The target was thioredoxin from Micrococcales, a small protein that reduces disulfide bonds in other proteins. The site comprised the region around its active-site cysteines, the helix running on from them, and a neighboring loop leading into another helix.

Target sequence: MTAKATTSATFEQDVLQADGPVLVDFWAEWCGPCRMVSPVLDEIAAENPDKITVLKLNVDENPDLAMKYQITSIPAMKVFDKGEVKTSIIGAKPKFALEQDLADYLK

Starting minibinder, 84 residues: YYYRRRLSDREMLRLMVEMYLRDYYEKYKDRYGGDEERIFDRIYRELYDMLRRYGDRELYDMFRRISKREELREMFREYRRIYR

Modelled complex:
Amino acid sequence: MTAKATTSATFEQDVLQADGPVLVDFWAEWCGPCRMVSPVLDEIAAENPDKITVLKLNVDENPDLAMKYQITSIPAMKVFDKGEVKTSIIGAKPKFALEQDLADYLK
Amino acid sequence: YYYRRRLSDREMLRLMVEMYLRDYYEKYKDRYGGDEERIFDRIYRELYDMLRRYGDRELYDMFRRISKREELREMFREYRRIYR
Repeated sequence: MTAKATTSATFEQDVLQADGPVLVDFWAEWCGPCRMVSPVLDEIAAENPDKITVLKLNVDENPDLAMKYQITSIPAMKVFDKGEVKTSIIGAKPKFALEQDLADYLK
Repeated sequence: YYYRRRLSDREMLRLMVEMYLRDYYEKYKDRYGGDEERIFDRIYRELYDMLRRYGDRELYDMFRRISKREELREMFREYRRIYR
């Protein structure tokens, strides 16, 4: 299952007003390691459908959000819950490492 | 603001290897009692399986074309020297 995109126009509804935790995957076309991380996140979300939602945000198409959340390098992931950033993950990681970083949400 | 540029194939391979070796070494070092060859063998399998499962065709083909098991083993040894 491919994760849905979010944008500056939809971010408030998709992320800040979501009923549960949302992991936002900040990416760009030029980011080779992002291509490895995105499908891993899709799999984690598919395995945990009632626990966490994964959305993708292209930083080139949404530079205002990338600046607002201080995205200075990618891949970058932020977990939002109740409208606030609760967890930040920087850099490409294999699935087990991402699951460890997300353990509080995957229980 | 960012410092991103497009990476060459070799640069991307090295970044992938370094990030996976670091995380997987920590995962397996205690399991294999520090046996670096067994740890490397497991890490190599994990990286290969990850590329088959999650990498796109272009990335997978690049990895197979420009990486060899012996080169990855040497990268593993260099990582161990730098991050001890």

Nothing was assayed; all structures and effects on binding were predicted by a model. Each mutant was built on and compared with the reference, the best design up to that point. Throughout, swapped residues belong to the binder, and the residues they touch belong to the target.

The first mutant had glutamine in place of Met12, which lay in helix 1 against the target's Gly32. In this binder, the swap was predicted to boost binding. Gln12 hydrogen-bonded to the backbone of Gly32, and binder Met19 gained a contact with Gly91. Glycine leaves its backbone accessible, which probably suited an amide better than a nonpolar side chain. This mutant became the reference.

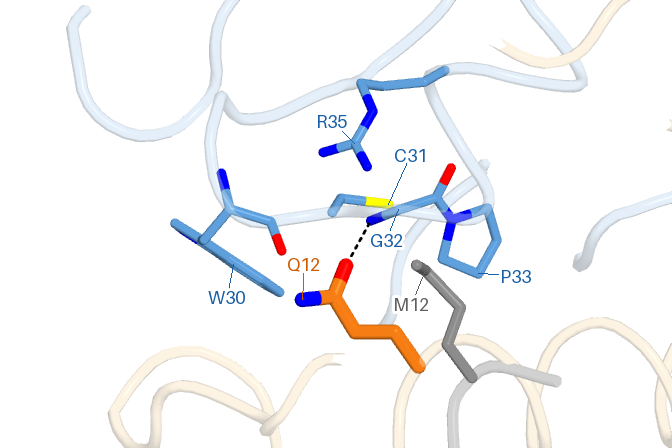
Glutamine (orange) in place of Met12 (gray), with target Trp30, Gly32 and Pro33 in blue. The close-ups each come from a single predicted structure, whose polar contacts are dashed; a bond that most other predictions lack is treated as absent in the text.

Next came glutamate in place of Asp56, a loop residue salt-bridged to Arg35. The model indicated a weaker interface, and aspartate stayed. Glu56 kept the bridge and also lay against Arg35, so the contacts did not explain the loss; the longer side chain may have been costlier to hold still.

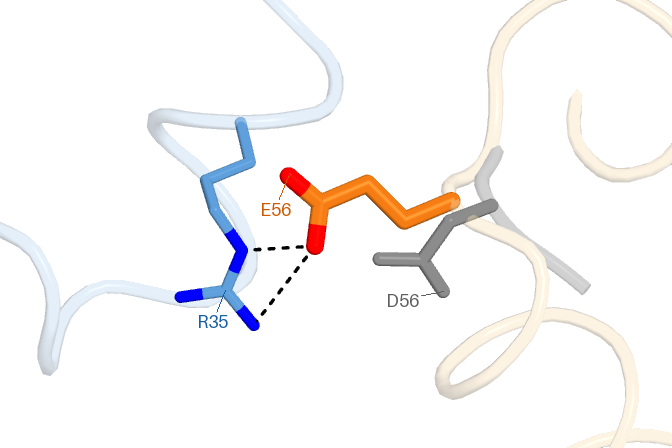
Glutamate in place of Asp56, beside target Arg35.

Phenylalanine was then put in place of Tyr2, which touched Trp30, Ser73 and Ile74 from the binder's N-terminal loop. The mutant was expected to bind about as well as before and was not kept. Phe2 rested on Thr72 instead, suggesting that this loop had several comparable placements.

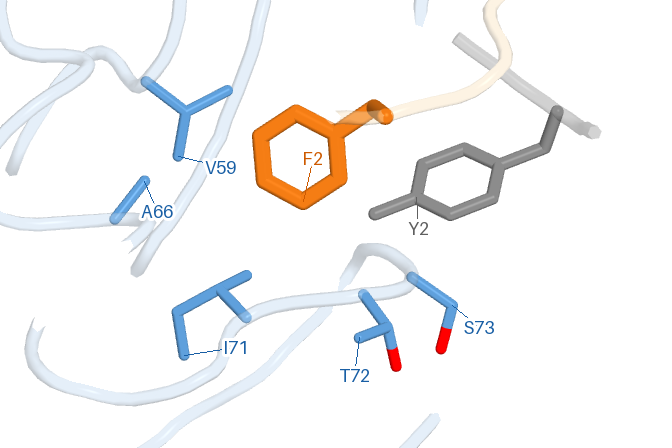
Phenylalanine in place of Tyr2 near target Ile71, Thr72 and Ser73, with the old binder overlaid on the new pose.

A double mutant had isoleucine in place of that same Tyr2 and histidine in place of Met19, a helix 1 residue lying on Gly91 and Ala92. It was computed to engage the target about as tightly as the reference, and neither swap was retained. Ile2 only grazed Thr72, while His19 kept Gly91 alone. The lost contacts seemed to matter little, although opposing effects could have canceled.

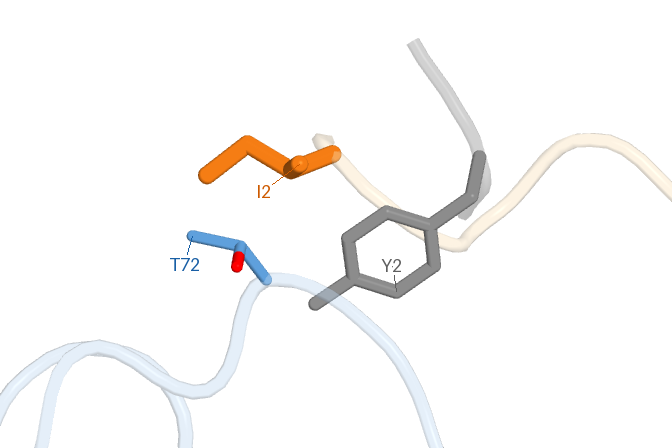
Isoleucine in place of Tyr2 near target Thr72, with the old binder overlaid on the new pose.

In helix 2, phenylalanine went in place of Leu51, which rested on Met36. This swap greatly boosted predicted binding and was carried forward. Phe51 still touched Met36, and its neighbors adjusted: binder Tyr54 reached Met36, and binder Met16 took over the Ala92 contact from Met19. Aromatic rings pair well with methionine sulfur, and the larger side chain probably filled the space around Met36 more completely.

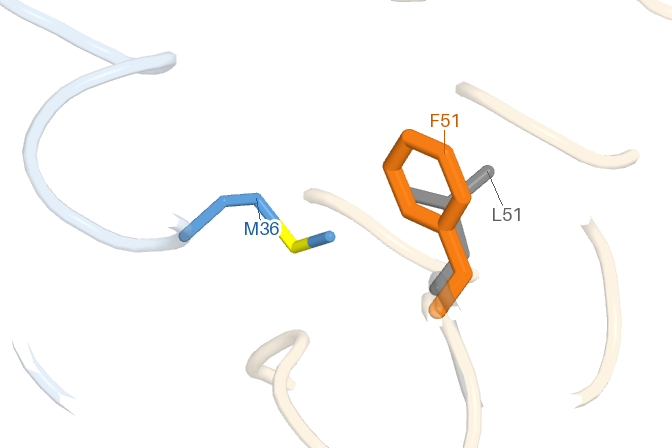
Phenylalanine in place of Leu51, beside target Met36.

Phenylalanine was also tried in place of Gln12, which then touched Pro33 and hydrogen-bonded to the Gly32 backbone. According to the model, this weakened the interface, so glutamine remained. The ring covered Gly32 and Pro33 but could not make the hydrogen bond. Binder Met19 regained Ala92, while binder Tyr54 and Leu59 lost Met36 and Gly32, respectively. Lost polarity and disturbed packing may both have contributed.

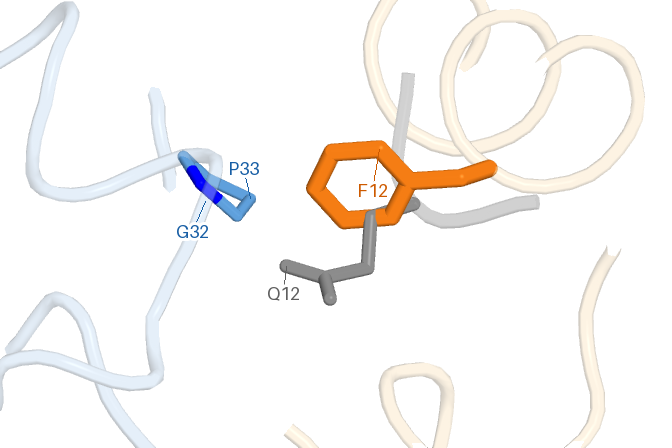
Phenylalanine in place of Gln12 near target Gly32 and Pro33, with the old binder overlaid on the new pose.

Another mutant combined proline in place of Met50 with leucine in place of Phe51. Both old residues touched Met36 from helix 2, and Met50 also reached Pro94. The binder ended up far worse in predicted binding and was discarded. It could not be placed reliably on the target, leaving no contacts to interpret. Proline lacks the backbone hydrogen a helix needs, and it probably compounded the reversal of the earlier gain at position 51.

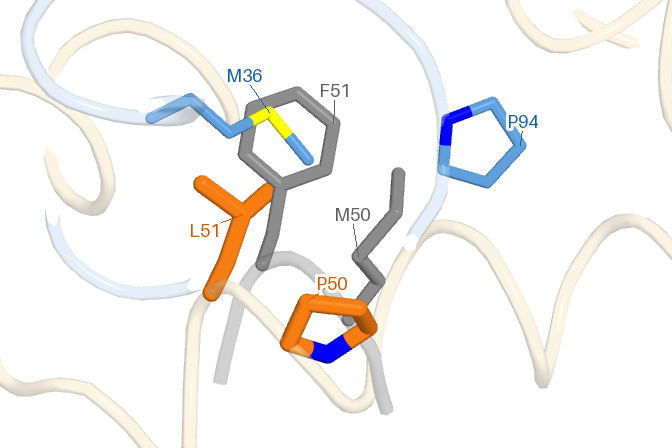
Proline in place of Met50 and leucine in place of Phe51, with target Met36 and Pro94.

Histidine was next put in place of Tyr54, a helix 2 residue that spanned Met36, Pro39, Val40 and Glu43 and hydrogen-bonded to the last. This binder was predicted to engage the target less tightly than the reference and was set aside. His54 reached only Pro39 and Val40; binder Tyr20 lost Met36, though binder Tyr3 gained Ser73. The smaller, more polar ring probably covered too little of the target helix.

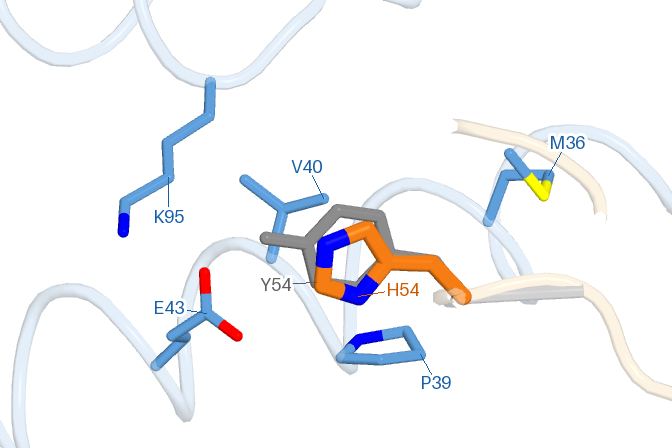
Histidine in place of Tyr54, with target Met36, Pro39, Val40 and Glu43.

Tryptophan in place of Tyr1 came together with aspartate in place of Met50. The terminal tyrosine had only brushed Met67, whereas the methionine lay on Met36 and Pro94. In this binder, the pair improved predicted binding, and both entered the reference. Trp1 settled on Val59 and Ala66, while Asp50 scarcely reached the methionine's former partners. Binder Tyr20 gained a hydrogen bond to the Lys93 backbone, and binder Gln12 lost its bond to Gly32. The indole's new hydrophobic contacts offered a plausible explanation, but neither swap was tested alone.

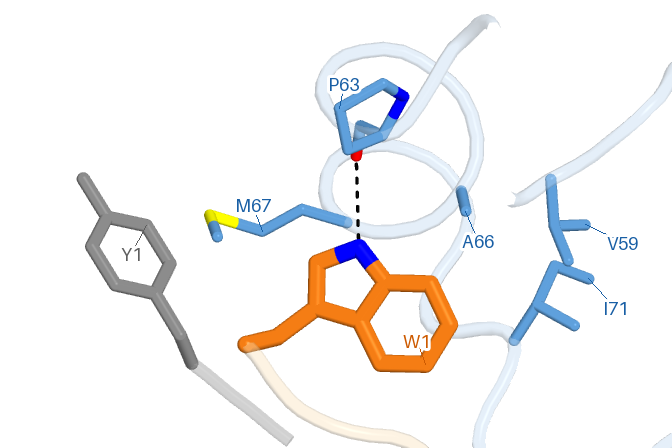
Tryptophan in place of Tyr1 near target Val59, Ala66 and Met67, with the old binder overlaid on the new pose.

In helix 1, isoleucine went in place of Tyr24, which lay against Pro94 and Phe96. The model gave a much weaker interface, and tyrosine stayed. Ile24 hardly reached either partner, binder Tyr20 lost its backbone hydrogen bond, and binder Asp23 lost Phe96. A short, branched side chain apparently could not replace a flat ring against the target's proline and phenylalanine rings.

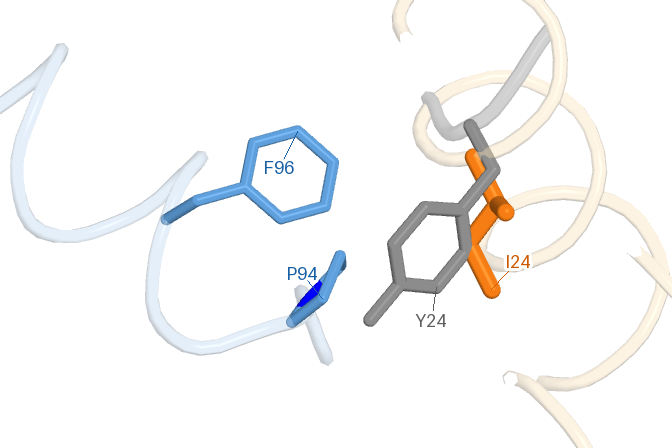
Isoleucine in place of Tyr24, with target Pro94 and Phe96.

Phenylalanine was then tried in place of Tyr54, which now touched Pro39, Val40 and its hydrogen-bond partner Glu43. Predicted binding ended up about the same, leaving the reference unchanged. Phe54 lost the hydrogen bond but touched the same residues and Met36 as well. Taken with the histidine mutant, this suggested that the six-membered ring mattered more than the hydroxyl.

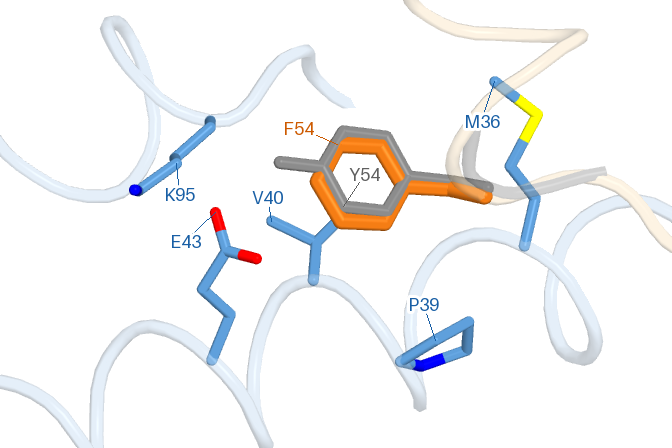
Phenylalanine in place of Tyr54, with target Met36, Pro39, Val40 and Glu43.

The next mutant had tyrosine in place of both Phe51 and Leu59, which met Met36 from helices 2 and 3. It was expected to engage the target less tightly than the reference and was dropped. Both tyrosines kept Met36, and Tyr59 added Gly32 and Pro33, so the contacts alone did not explain the loss. Crowding or a buried hydroxyl at either position might have been responsible.

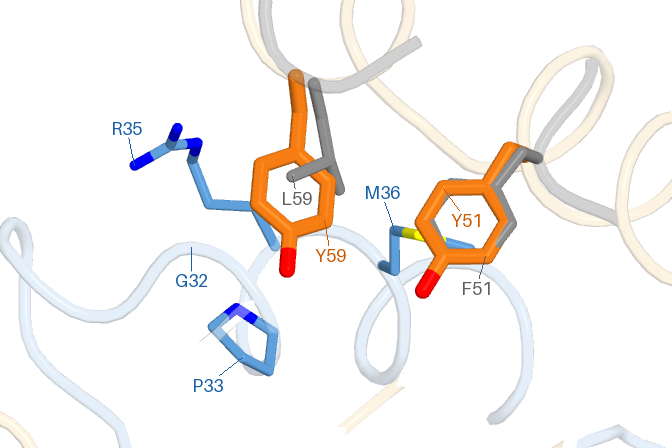
Tyrosine in place of Leu59 and Phe51, with target Gly32, Pro33, Arg35 and Met36.

Methionine followed in place of Asp23, a helix 1 residue touching Pro94, Phe96 and Ala97. The swap did not appreciably alter predicted binding and was not adopted. Met23 lay on Lys93 and Pro94, and binder Tyr3 picked up Thr72. One set of contacts had apparently been traded for another of similar worth.

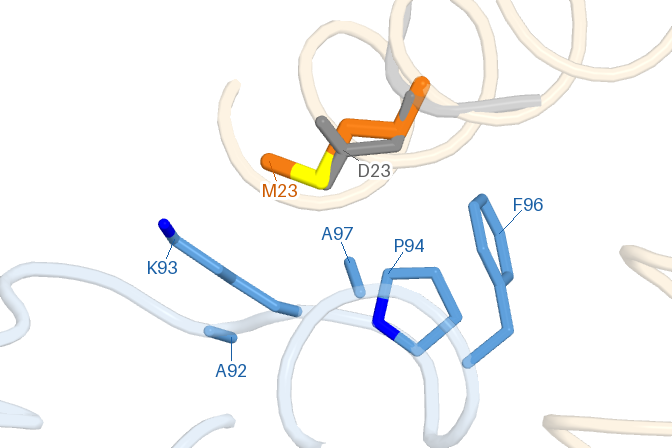
Methionine in place of Asp23, with target Lys93, Pro94, Phe96 and Ala97.

Glutamate was also put in place of Asp23, starting from the same contacts. The model indicated an interface of similar strength, and aspartate remained. Glu23 kept Pro94, Phe96 and Ala97. Together, these two mutants suggested that neither length nor charge was critical here.

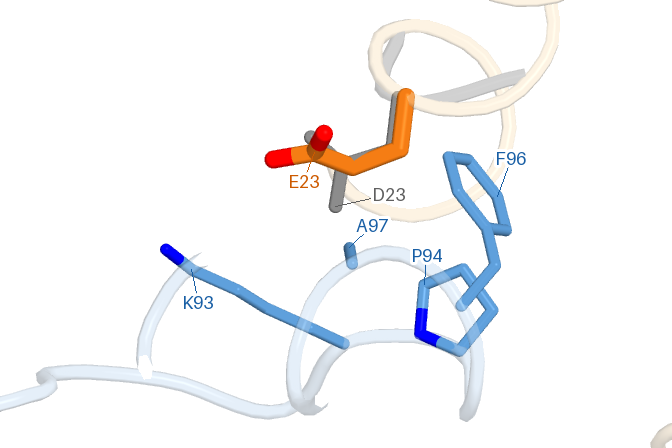
Glutamate in place of Asp23, with target Pro94, Phe96 and Ala97.

In the N-terminal loop, phenylalanine went in place of Tyr3, which had no lasting contact with the target. The mutant was computed to bind about as well as before and was not kept. Phe3 touched Trp30, Thr72 and Ser73, and binder Gln12 hydrogen-bonded to the backbones of Trp30 and Gly32. The cost of ordering a loose terminus may have offset these gains.

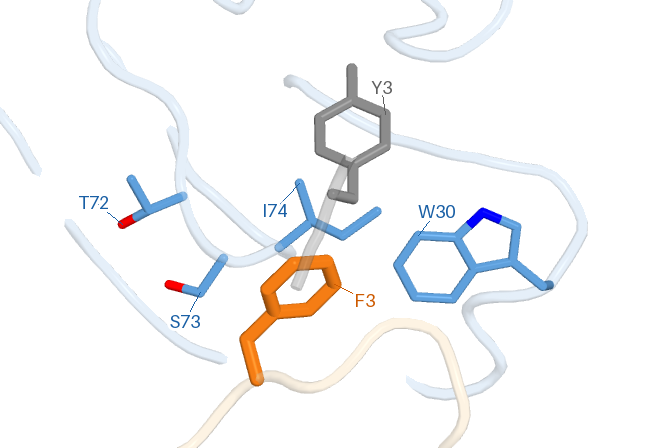
Phenylalanine in place of Tyr3 near target Trp30, Thr72 and Ser73, with the old binder overlaid on the new pose.

Aspartate was then tried in place of the same unanchored Tyr3. This binder was predicted to hold the target about as tightly as the reference, which stood. Asp3 only skimmed Trp30, Thr72, Ser73 and Ile74. Tolerance of both rings and a charge implied that the position contributed little.

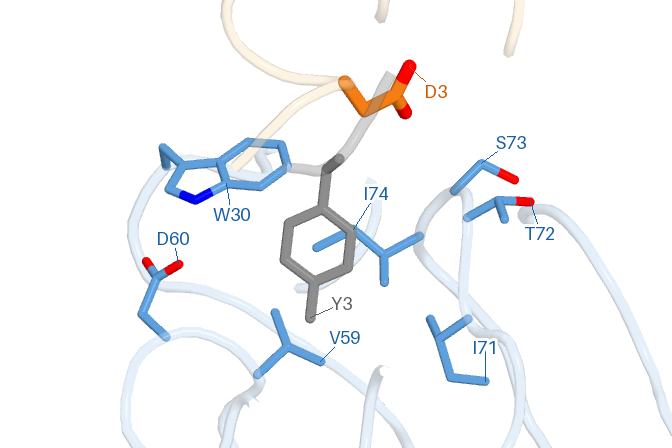
Aspartate in place of Tyr3, with target Trp30, Thr72, Ser73 and Ile74.

Another double mutant had lysine in place of both Arg4 and Tyr20. The loop arginine had no persistent partner, whereas Tyr20 in helix 1 touched Met36, Ala92, Lys93 and Pro94 and hydrogen-bonded to the Lys93 backbone. The pair reduced predicted binding and was not retained. Lys4 reached Trp30 and Ser73, but Lys20 made only glancing contacts; binder Leu59 gained Arg35, and binder Asp23 lost Ala97. Losing the tyrosine's packing and hydrogen bond was a plausible cause, though the swaps were not separated.

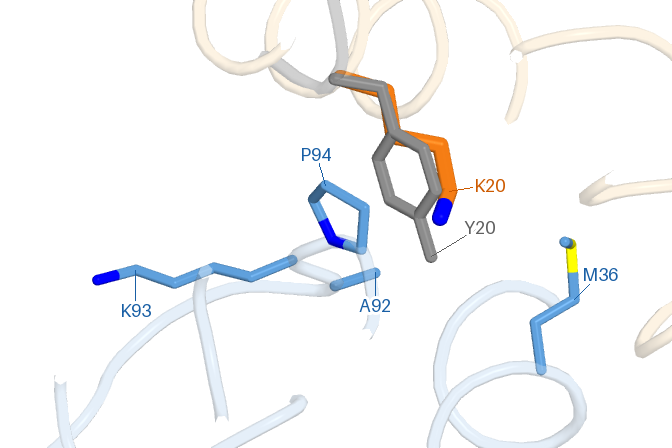
Lysine in place of Tyr20, with target Met36, Ala92, Lys93 and Pro94.

The best design thus carried tryptophan in place of Tyr1, glutamine in place of Met12, aspartate in place of Met50 and phenylalanine in place of Leu51. It was predicted to bind far better than the starting design, with a confidently modeled interface.

Final sequence: WYYRRRLSDREQLRLMVEMYLRDYYEKYKDRYGGDEERIFDRIYRELYDDFRRYGDRELYDMFRRISKREELREMFREYRRIYR

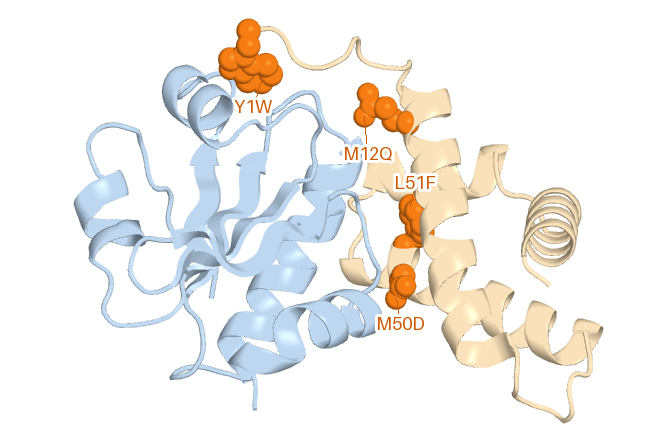
The final complex, with the target pale blue, the binder pale orange and the side chains that differ from the start as orange spheres.

Overall, the predictions favored aromatic rings on the binder's helices: Phe51 against target Met36, Tyr24 against Pro94 and Phe96, tyrosine or phenylalanine at 54 over Pro39 and Val40, and probably Tyr20 between Met36 and Pro94. Around these, they preferred glutamine at binder position 12, near Gly32 and Pro33, and aspartate over glutamate at 56, opposite Arg35. Binder Trp1 and Asp50 were supported only as a pair, while positions 2, 3 and 23 tolerated every residue tried. The predictions argued against smaller side chains at 24 and 54 and, on the evidence of double mutants, against proline within helix 2, lysine at 20, and paired tyrosines at 51 and 59 around the target's Met36.